# Variants of a nanobody directed at the cytochrome b5 domain of Scs7

The starting design was a 120-residue nanobody modelled against the cytochrome b5 heme-binding domain of Scs7, a ceramide very long chain fatty acid hydroxylase from Saccharomyces cerevisiae. All structures and binding outcomes described here were computed, and none was measured.

Target sequence: LELFSKKTVQEHNTANDCWVTYQNRKIYDVTRFLSEHPGGDESILDYAGKDITEIMKDSDVHEHSDSAYEILEDEYLIGYLA

Starting design: EVQLVESGGGLVQPGGSLTLSCAASGSILNITRMAWYRQAPGKKRELVAEISYRGSTNYMDSVKGRFTISRDNAKNSVYLQMNSLRAEDTAVYYCAAELFGFFRPPEQHWGQGTLVTVSS

Folding the sequences together gives this model.
Amino acid sequence: LELFSKKTVQEHNTANDCWVTYQNRKIYDVTRFLSEHPGGDESILDYAGKDITEIMKDSDVHEHSDSAYEILEDEYLIGYLA
Amino acid sequence: EVQLVESGGGLVQPGGSLTLSCAASGSILNITRMAWYRQAPGKKRELVAEISYRGSTNYMDSVKGRFTISRDNAKNSVYLQMNSLRAEDTAVYYCAAELFGFFRPPEQHWGQGTLVTVSS
């Protein structure tokens, strides 16, 4: 998988081109998720071009199974921060 | 929204086989777990089999060795191969799917069910 700079990730910050980072390392392209769920999980746009680690750790709001992380790795992961 | 449509139910003799299918449509990119449940008349609905996104399976004890759950992520479908069917397998079988959300709890969605009758 490719390495991208933080600056490059920050340029992908619109609903039609949306990247986020996880653990300040993994880059997910979530553009497809937004197009499939208009109005559903729209708060992810607030994190477009940004790291989502802290919001995903909120166990009171977001409990994610191992299967959820499998989908992130298999369908959304496009690279890593340099 | 996700829609789940089951098929493959019917009348079958003891010892026979059926394959149940469940196709997901709609907002399907985030389906993580899929499962089959069943509910016999007068009984509570029970988990029969479940399968993770990468294919790890779990089965209720009474169906182990007779039933096989599988999924085809390209078709967003889950299957239940039921072999060596017994009268106690008679039930309405429901497909279930868990949907992943980035910033909200996972949601469970259900099909309308397909009837399996095992009878002479």

Residues are numbered sequentially along each chain, without an antibody numbering scheme. In the binder's CDR1, Leu29 lay against target Arg32 and Glu36, Asn30 hydrogen-bonded to target Tyr76, and Thr32 rested on the target helix beginning at Ser67. From CDR2, Tyr53 and Arg54 met the acidic face of that helix. From CDR3, Phe100 lay against target Ala68 and Leu72, Phe102 sat among target Val30, Phe33, Ile44, Ile52 and Leu72, and Phe103 covered a neighbouring patch around target Tyr47.

Each trial was compared with the best design up to that point, termed the parent sequence.

## T32E

With T32E in the binder, the complex was predicted to be more stable. Threonine had touched target Ser67, Ala68 and Ile71. Glutamate kept these contacts and exchanged a backbone hydrogen bond with target Ser67 for a hydrogen bond to Ser65. The longer, negatively charged side chain may suit this spot at the amino end of a helix. The edit was carried forward.

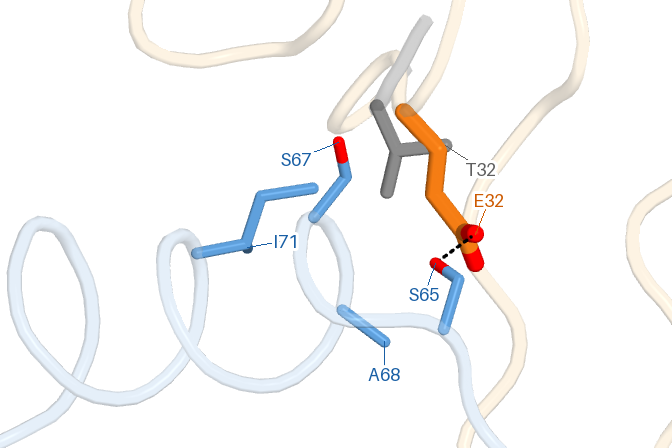
T32E, with the old side chain in gray, the new one in orange, and target Ser65, Ser67, Ala68 and Ile71 in blue. These views use one predicted model apiece and draw its polar contacts as dashes; a bond that most other predictions lack is treated as absent in the text.

## E32L/R54Y/F103R

Following E32L/R54Y/F103R, predicted binding was greatly reduced. The variant could not be placed reliably on the target, so its contacts were unknown. The edits removed the side chains that had bonded to target Ser65 and Asp74, and put a charge where phenylalanine had covered target Ile44, Tyr47 and Ile55. Any of these changes could have contributed, and none was kept.

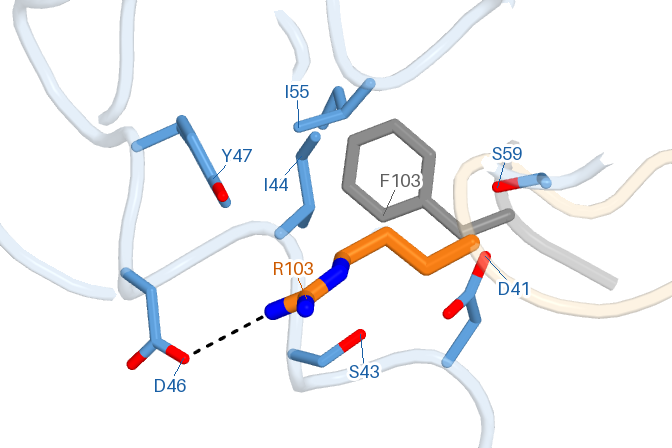
F103R, shown with target residues including Asp41, Ile44, Tyr47 and Ile55.

## L29T/G101S/F103L

The L29T/G101S/F103L variant was predicted to bind the target better. Binder Thr29 kept leucine's contact with target His37 and added Phe33. Binder Ser101 only grazed target Asp41 and His64, losing glycine's backbone hydrogen bond to the latter. Binder Leu103 preserved the backbone bond to target Asp41 and still touched Ile44 and Ile55, over a smaller patch than phenylalanine had covered. The gain could not be assigned to any one edit, and all three entered the parent sequence.

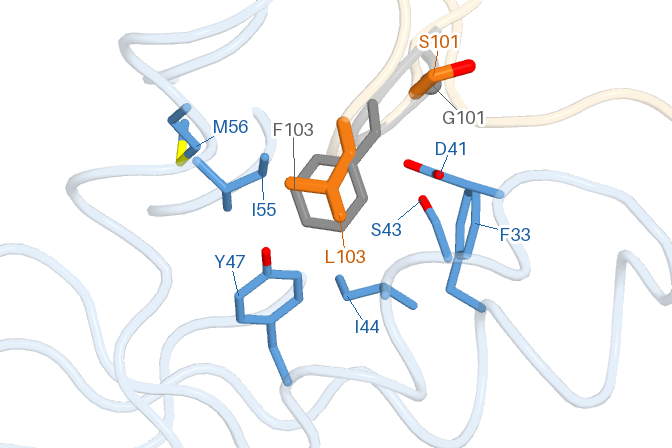
F103L and G101S, shown with target residues including Asp41, Ile44, Tyr47 and Ile55.

## L103H

The L103H variant was expected to bind about as strongly as the parent sequence. Histidine retained the backbone bond to target Asp41 and the contact with Ile55, traded Ile44 for Ser43, and added a backbone bond to His62. New polar interactions may have offset the lost hydrophobic contact. Leucine was retained.

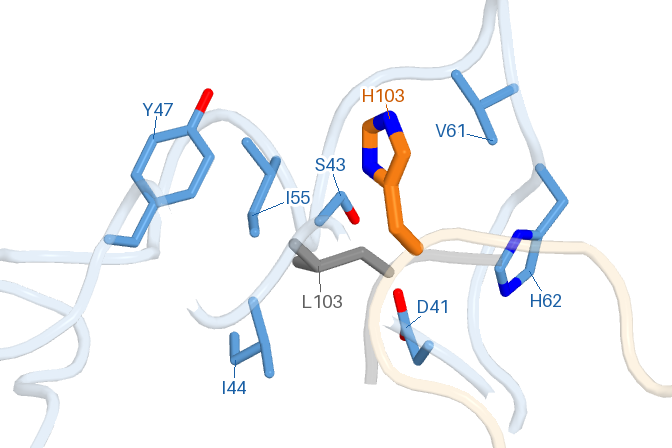
L103H, shown with target residues including Asp41, Ser43, Ile55 and His62.

## I28V

In this binder, I28V left predicted binding essentially unaltered. Isoleucine had made no persistent contact with the target, whereas valine formed a backbone hydrogen bond to target His37. Such a bond needs no particular side chain, and it brought no evident advantage. The edit was not kept.

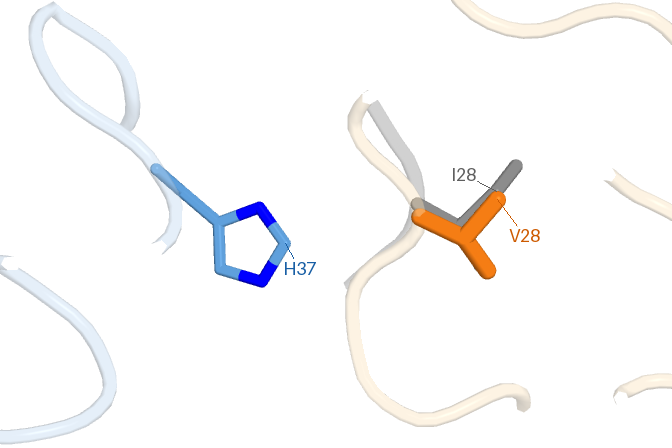
I28V, shown with target His37.

## I28Y

With I28Y, the modelled complex was about as stable as before. Unlike isoleucine, tyrosine lay against target Glu36 and hydrogen-bonded to its backbone. Nearby contacts rearranged, with binder Asn30 gaining target Phe33 and losing Ile71, so gains and losses may have balanced. The parent sequence stayed unchanged.

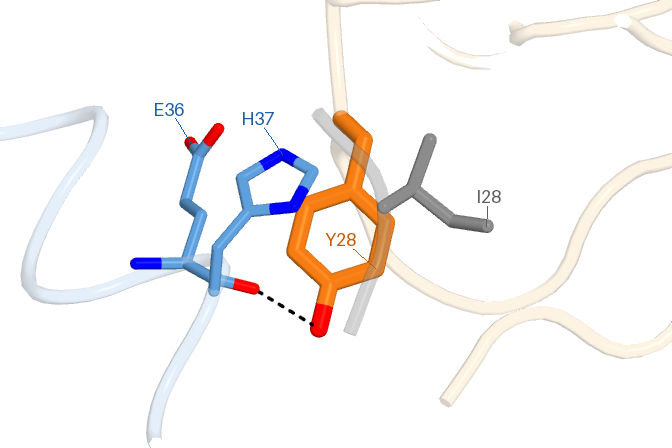
I28Y beside target Glu36 and His37, with the old binder superimposed on the new pose.

## I28N/N30F/R54H

Following I28N/N30F/R54H, computed binding was reduced. Binder Asn28 only brushed target Glu36 and His37. Binder Phe30 spread across target Arg32, Ile71, Glu75 and Tyr76 but lacked asparagine's hydrogen bond to Tyr76. Binder His54 formed a hydrogen bond to target Asp74 where arginine had made a salt bridge. Weaker polar pairing was a plausible cause, although this trial did not separate the edits. All were discarded.

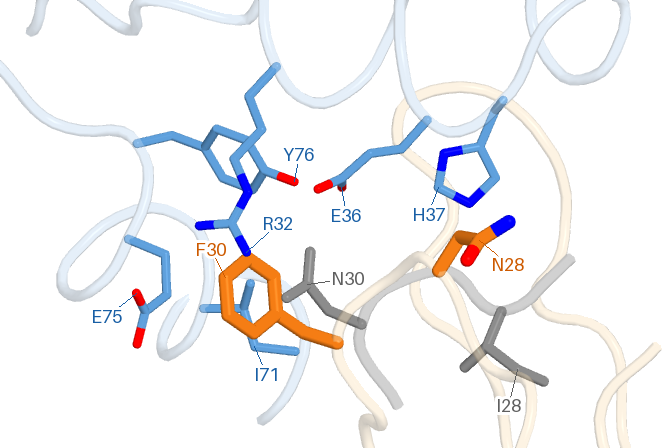
N30F and I28N, shown with target Arg32, Glu36, His37, Ile71, Glu75 and Tyr76.

## F102Y

The F102Y variant was predicted to bind about as well as the parent sequence. Tyrosine occupied the same pocket of target Val30, Phe33, Ile44, Leu72 and Tyr76, also reached Ile52, and kept the backbone bonds to Asp41 and His64. The pocket apparently accommodated the hydroxyl group without benefiting from it, and the edit was not adopted.

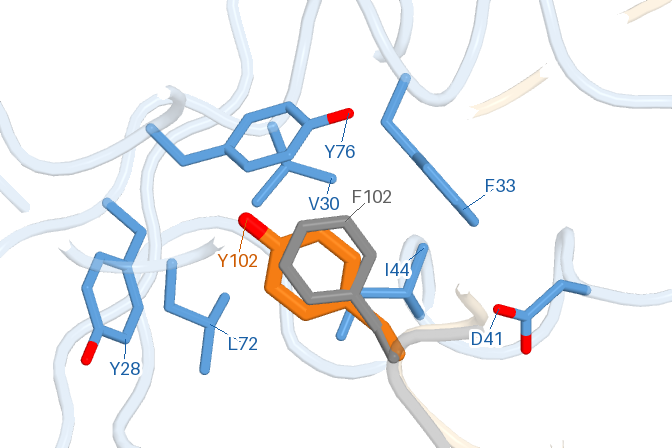
F102Y, shown with target residues including Val30, Phe33, Ile44, Leu72 and Tyr76.

## Y53R

The Y53R variant was expected to bind less strongly. Tyrosine had lain along target Ser67, Glu70, Ile71, Asp74 and Glu75, hydrogen-bonding to the last. Arginine formed salt bridges with target Asp74 and Glu75 but packed only against Ile71. Complementary charge seemingly could not replace the ring's broad fit on this acidic helix, and tyrosine was retained.

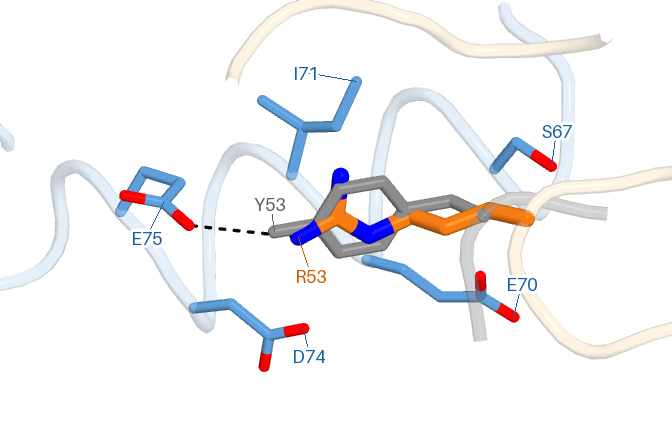
Y53R, shown with target Ser67, Glu70, Ile71, Asp74 and Glu75.

## I28N

Made on its own, I28N reduced predicted binding. Asparagine touched and hydrogen-bonded to target Glu36, where isoleucine had had no steady partner, so the contacts did not explain the result. Because valine and tyrosine had been tolerated, a more hydrophobic residue here might help to support the binder's own loop. The edit was discarded.

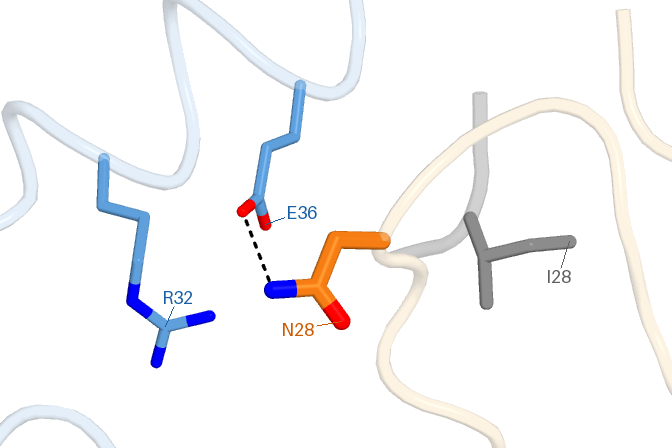
I28N beside target Arg32 and Glu36, with the old binder superimposed on the new pose.

## F100V

With F100V, the complex was predicted to be about as stable as before. Valine kept contact with target Phe33, Ala68 and Ile71 but, unlike phenylalanine, did not reach Leu72 or Tyr76. The full ring thus appeared dispensable, although a new hydrogen bond from binder Ser101 to target His37 may have compensated. Phenylalanine remained in the parent sequence.

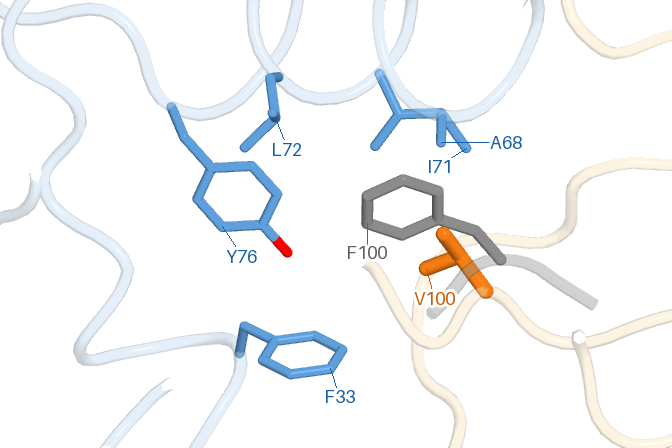
F100V, shown with target Phe33, Ala68, Ile71, Leu72 and Tyr76.

## F102L

Following F102L, modelled binding was enhanced. Like phenylalanine, leucine contacted target Val30, Ile44 and Leu72 and made backbone bonds to Asp41 and His64. It gave up target Phe33 and Tyr76 and gained Ile52. Tyrosine had also reached Ile52 without benefit, so that contact alone was an unlikely explanation. A smaller, branched side chain may instead have fitted the hydrophobic pocket more comfortably than a rigid ring. The edit was carried forward.

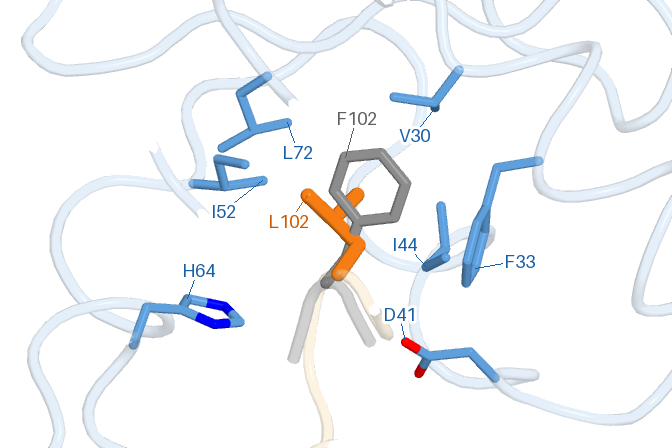
F102L, shown with target residues including Val30, Phe33, Ile44, Ile52 and Leu72.

## Y53L

The Y53L variant was predicted to bind the target far worse. Leucine touched only target Glu70 and Ile71, losing tyrosine's hydrogen bond to Glu75 and backbone bond to Ser67. Binder Asn30 also lost its bond to target Tyr76. Together with Y53R, this suggested that the position needed both broad packing and a polar tip, which tyrosine combines. The edit was not kept.

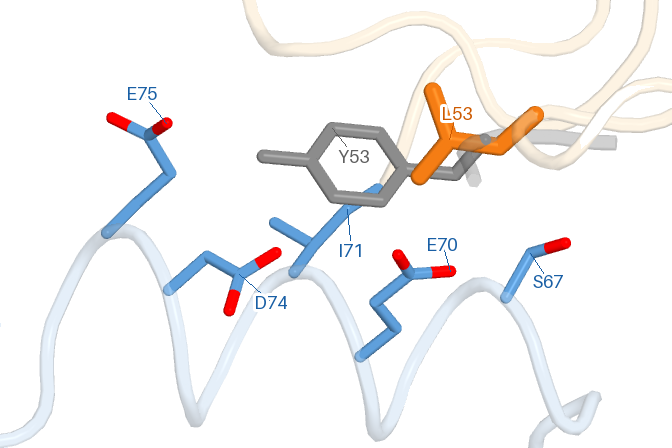
Y53L, shown with target Ser67, Glu70, Ile71, Asp74 and Glu75.

## L102R

The L102R variant was expected to bind much less strongly. Whereas leucine had occupied the hydrophobic pocket, arginine merely skimmed target Phe33 and His37, without the backbone bonds to Asp41 and His64. The binder shifted on the target, and its Glu32 lost the bond to target Ser65. The cost of burying a charge among nonpolar residues probably drove the displacement. Leucine was retained.

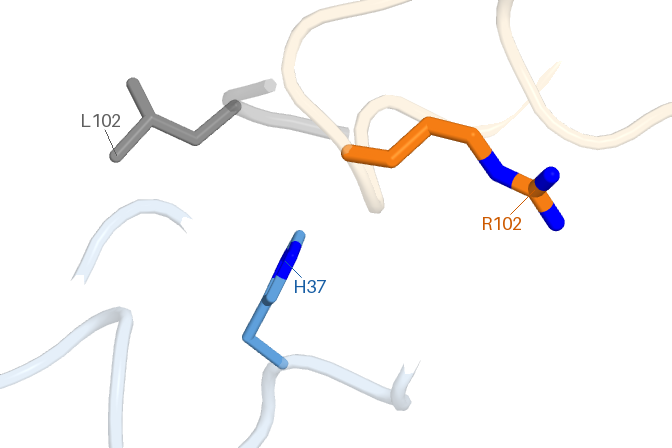
L102R beside target His37, with the old binder superimposed on the new pose.

## L29T/T32E/G101S/F102L/F103L

The best design overall combined these five edits. It was predicted to bind far better than the starting design, although its interface was modelled with only moderate confidence.

Final design: EVQLVESGGGLVQPGGSLTLSCAASGSITNIERMAWYRQAPGKKRELVAEISYRGSTNYMDSVKGRFTISRDNAKNSVYLQMNSLRAEDTAVYYCAAELFSLLRPPEQHWGQGTLVTVSS

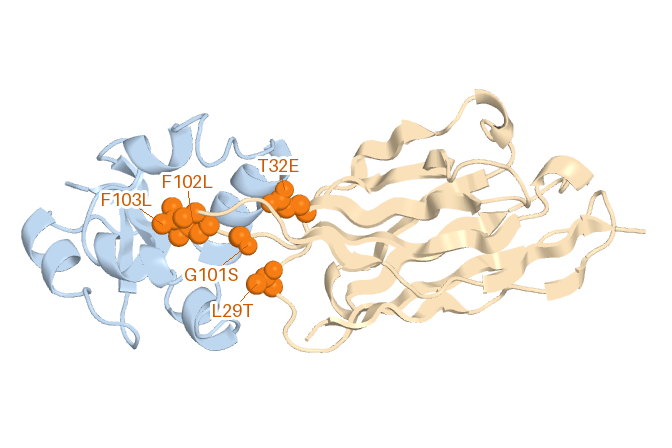
The whole final complex, with the target in pale blue, the binder in pale orange and the side chains that differ from the start as orange spheres.

The predictions favored a binder that engaged both the target's hydrophobic pocket and its acidic helix. In the pocket, binder position 102 did best with leucine, accepted aromatic rings and fared very poorly with arginine. On the helix, they favored tyrosine at binder position 53, where both arginine and leucine were detrimental, and glutamate over threonine at position 32, within reach of target Ser65. Binder Asn30 and Arg54 supplied further polar pairing, but were replaced only in combined edits, as was also true of the changes that introduced Thr29 and Ser101.

Other binder positions were more permissive: 100 accepted phenylalanine or valine, 103 leucine or histidine, and 28 isoleucine, valine or tyrosine, though not asparagine. Overall, the predictions argued against placing charge in the pocket or giving up the tyrosine's fit along the helix, even in exchange for salt bridges.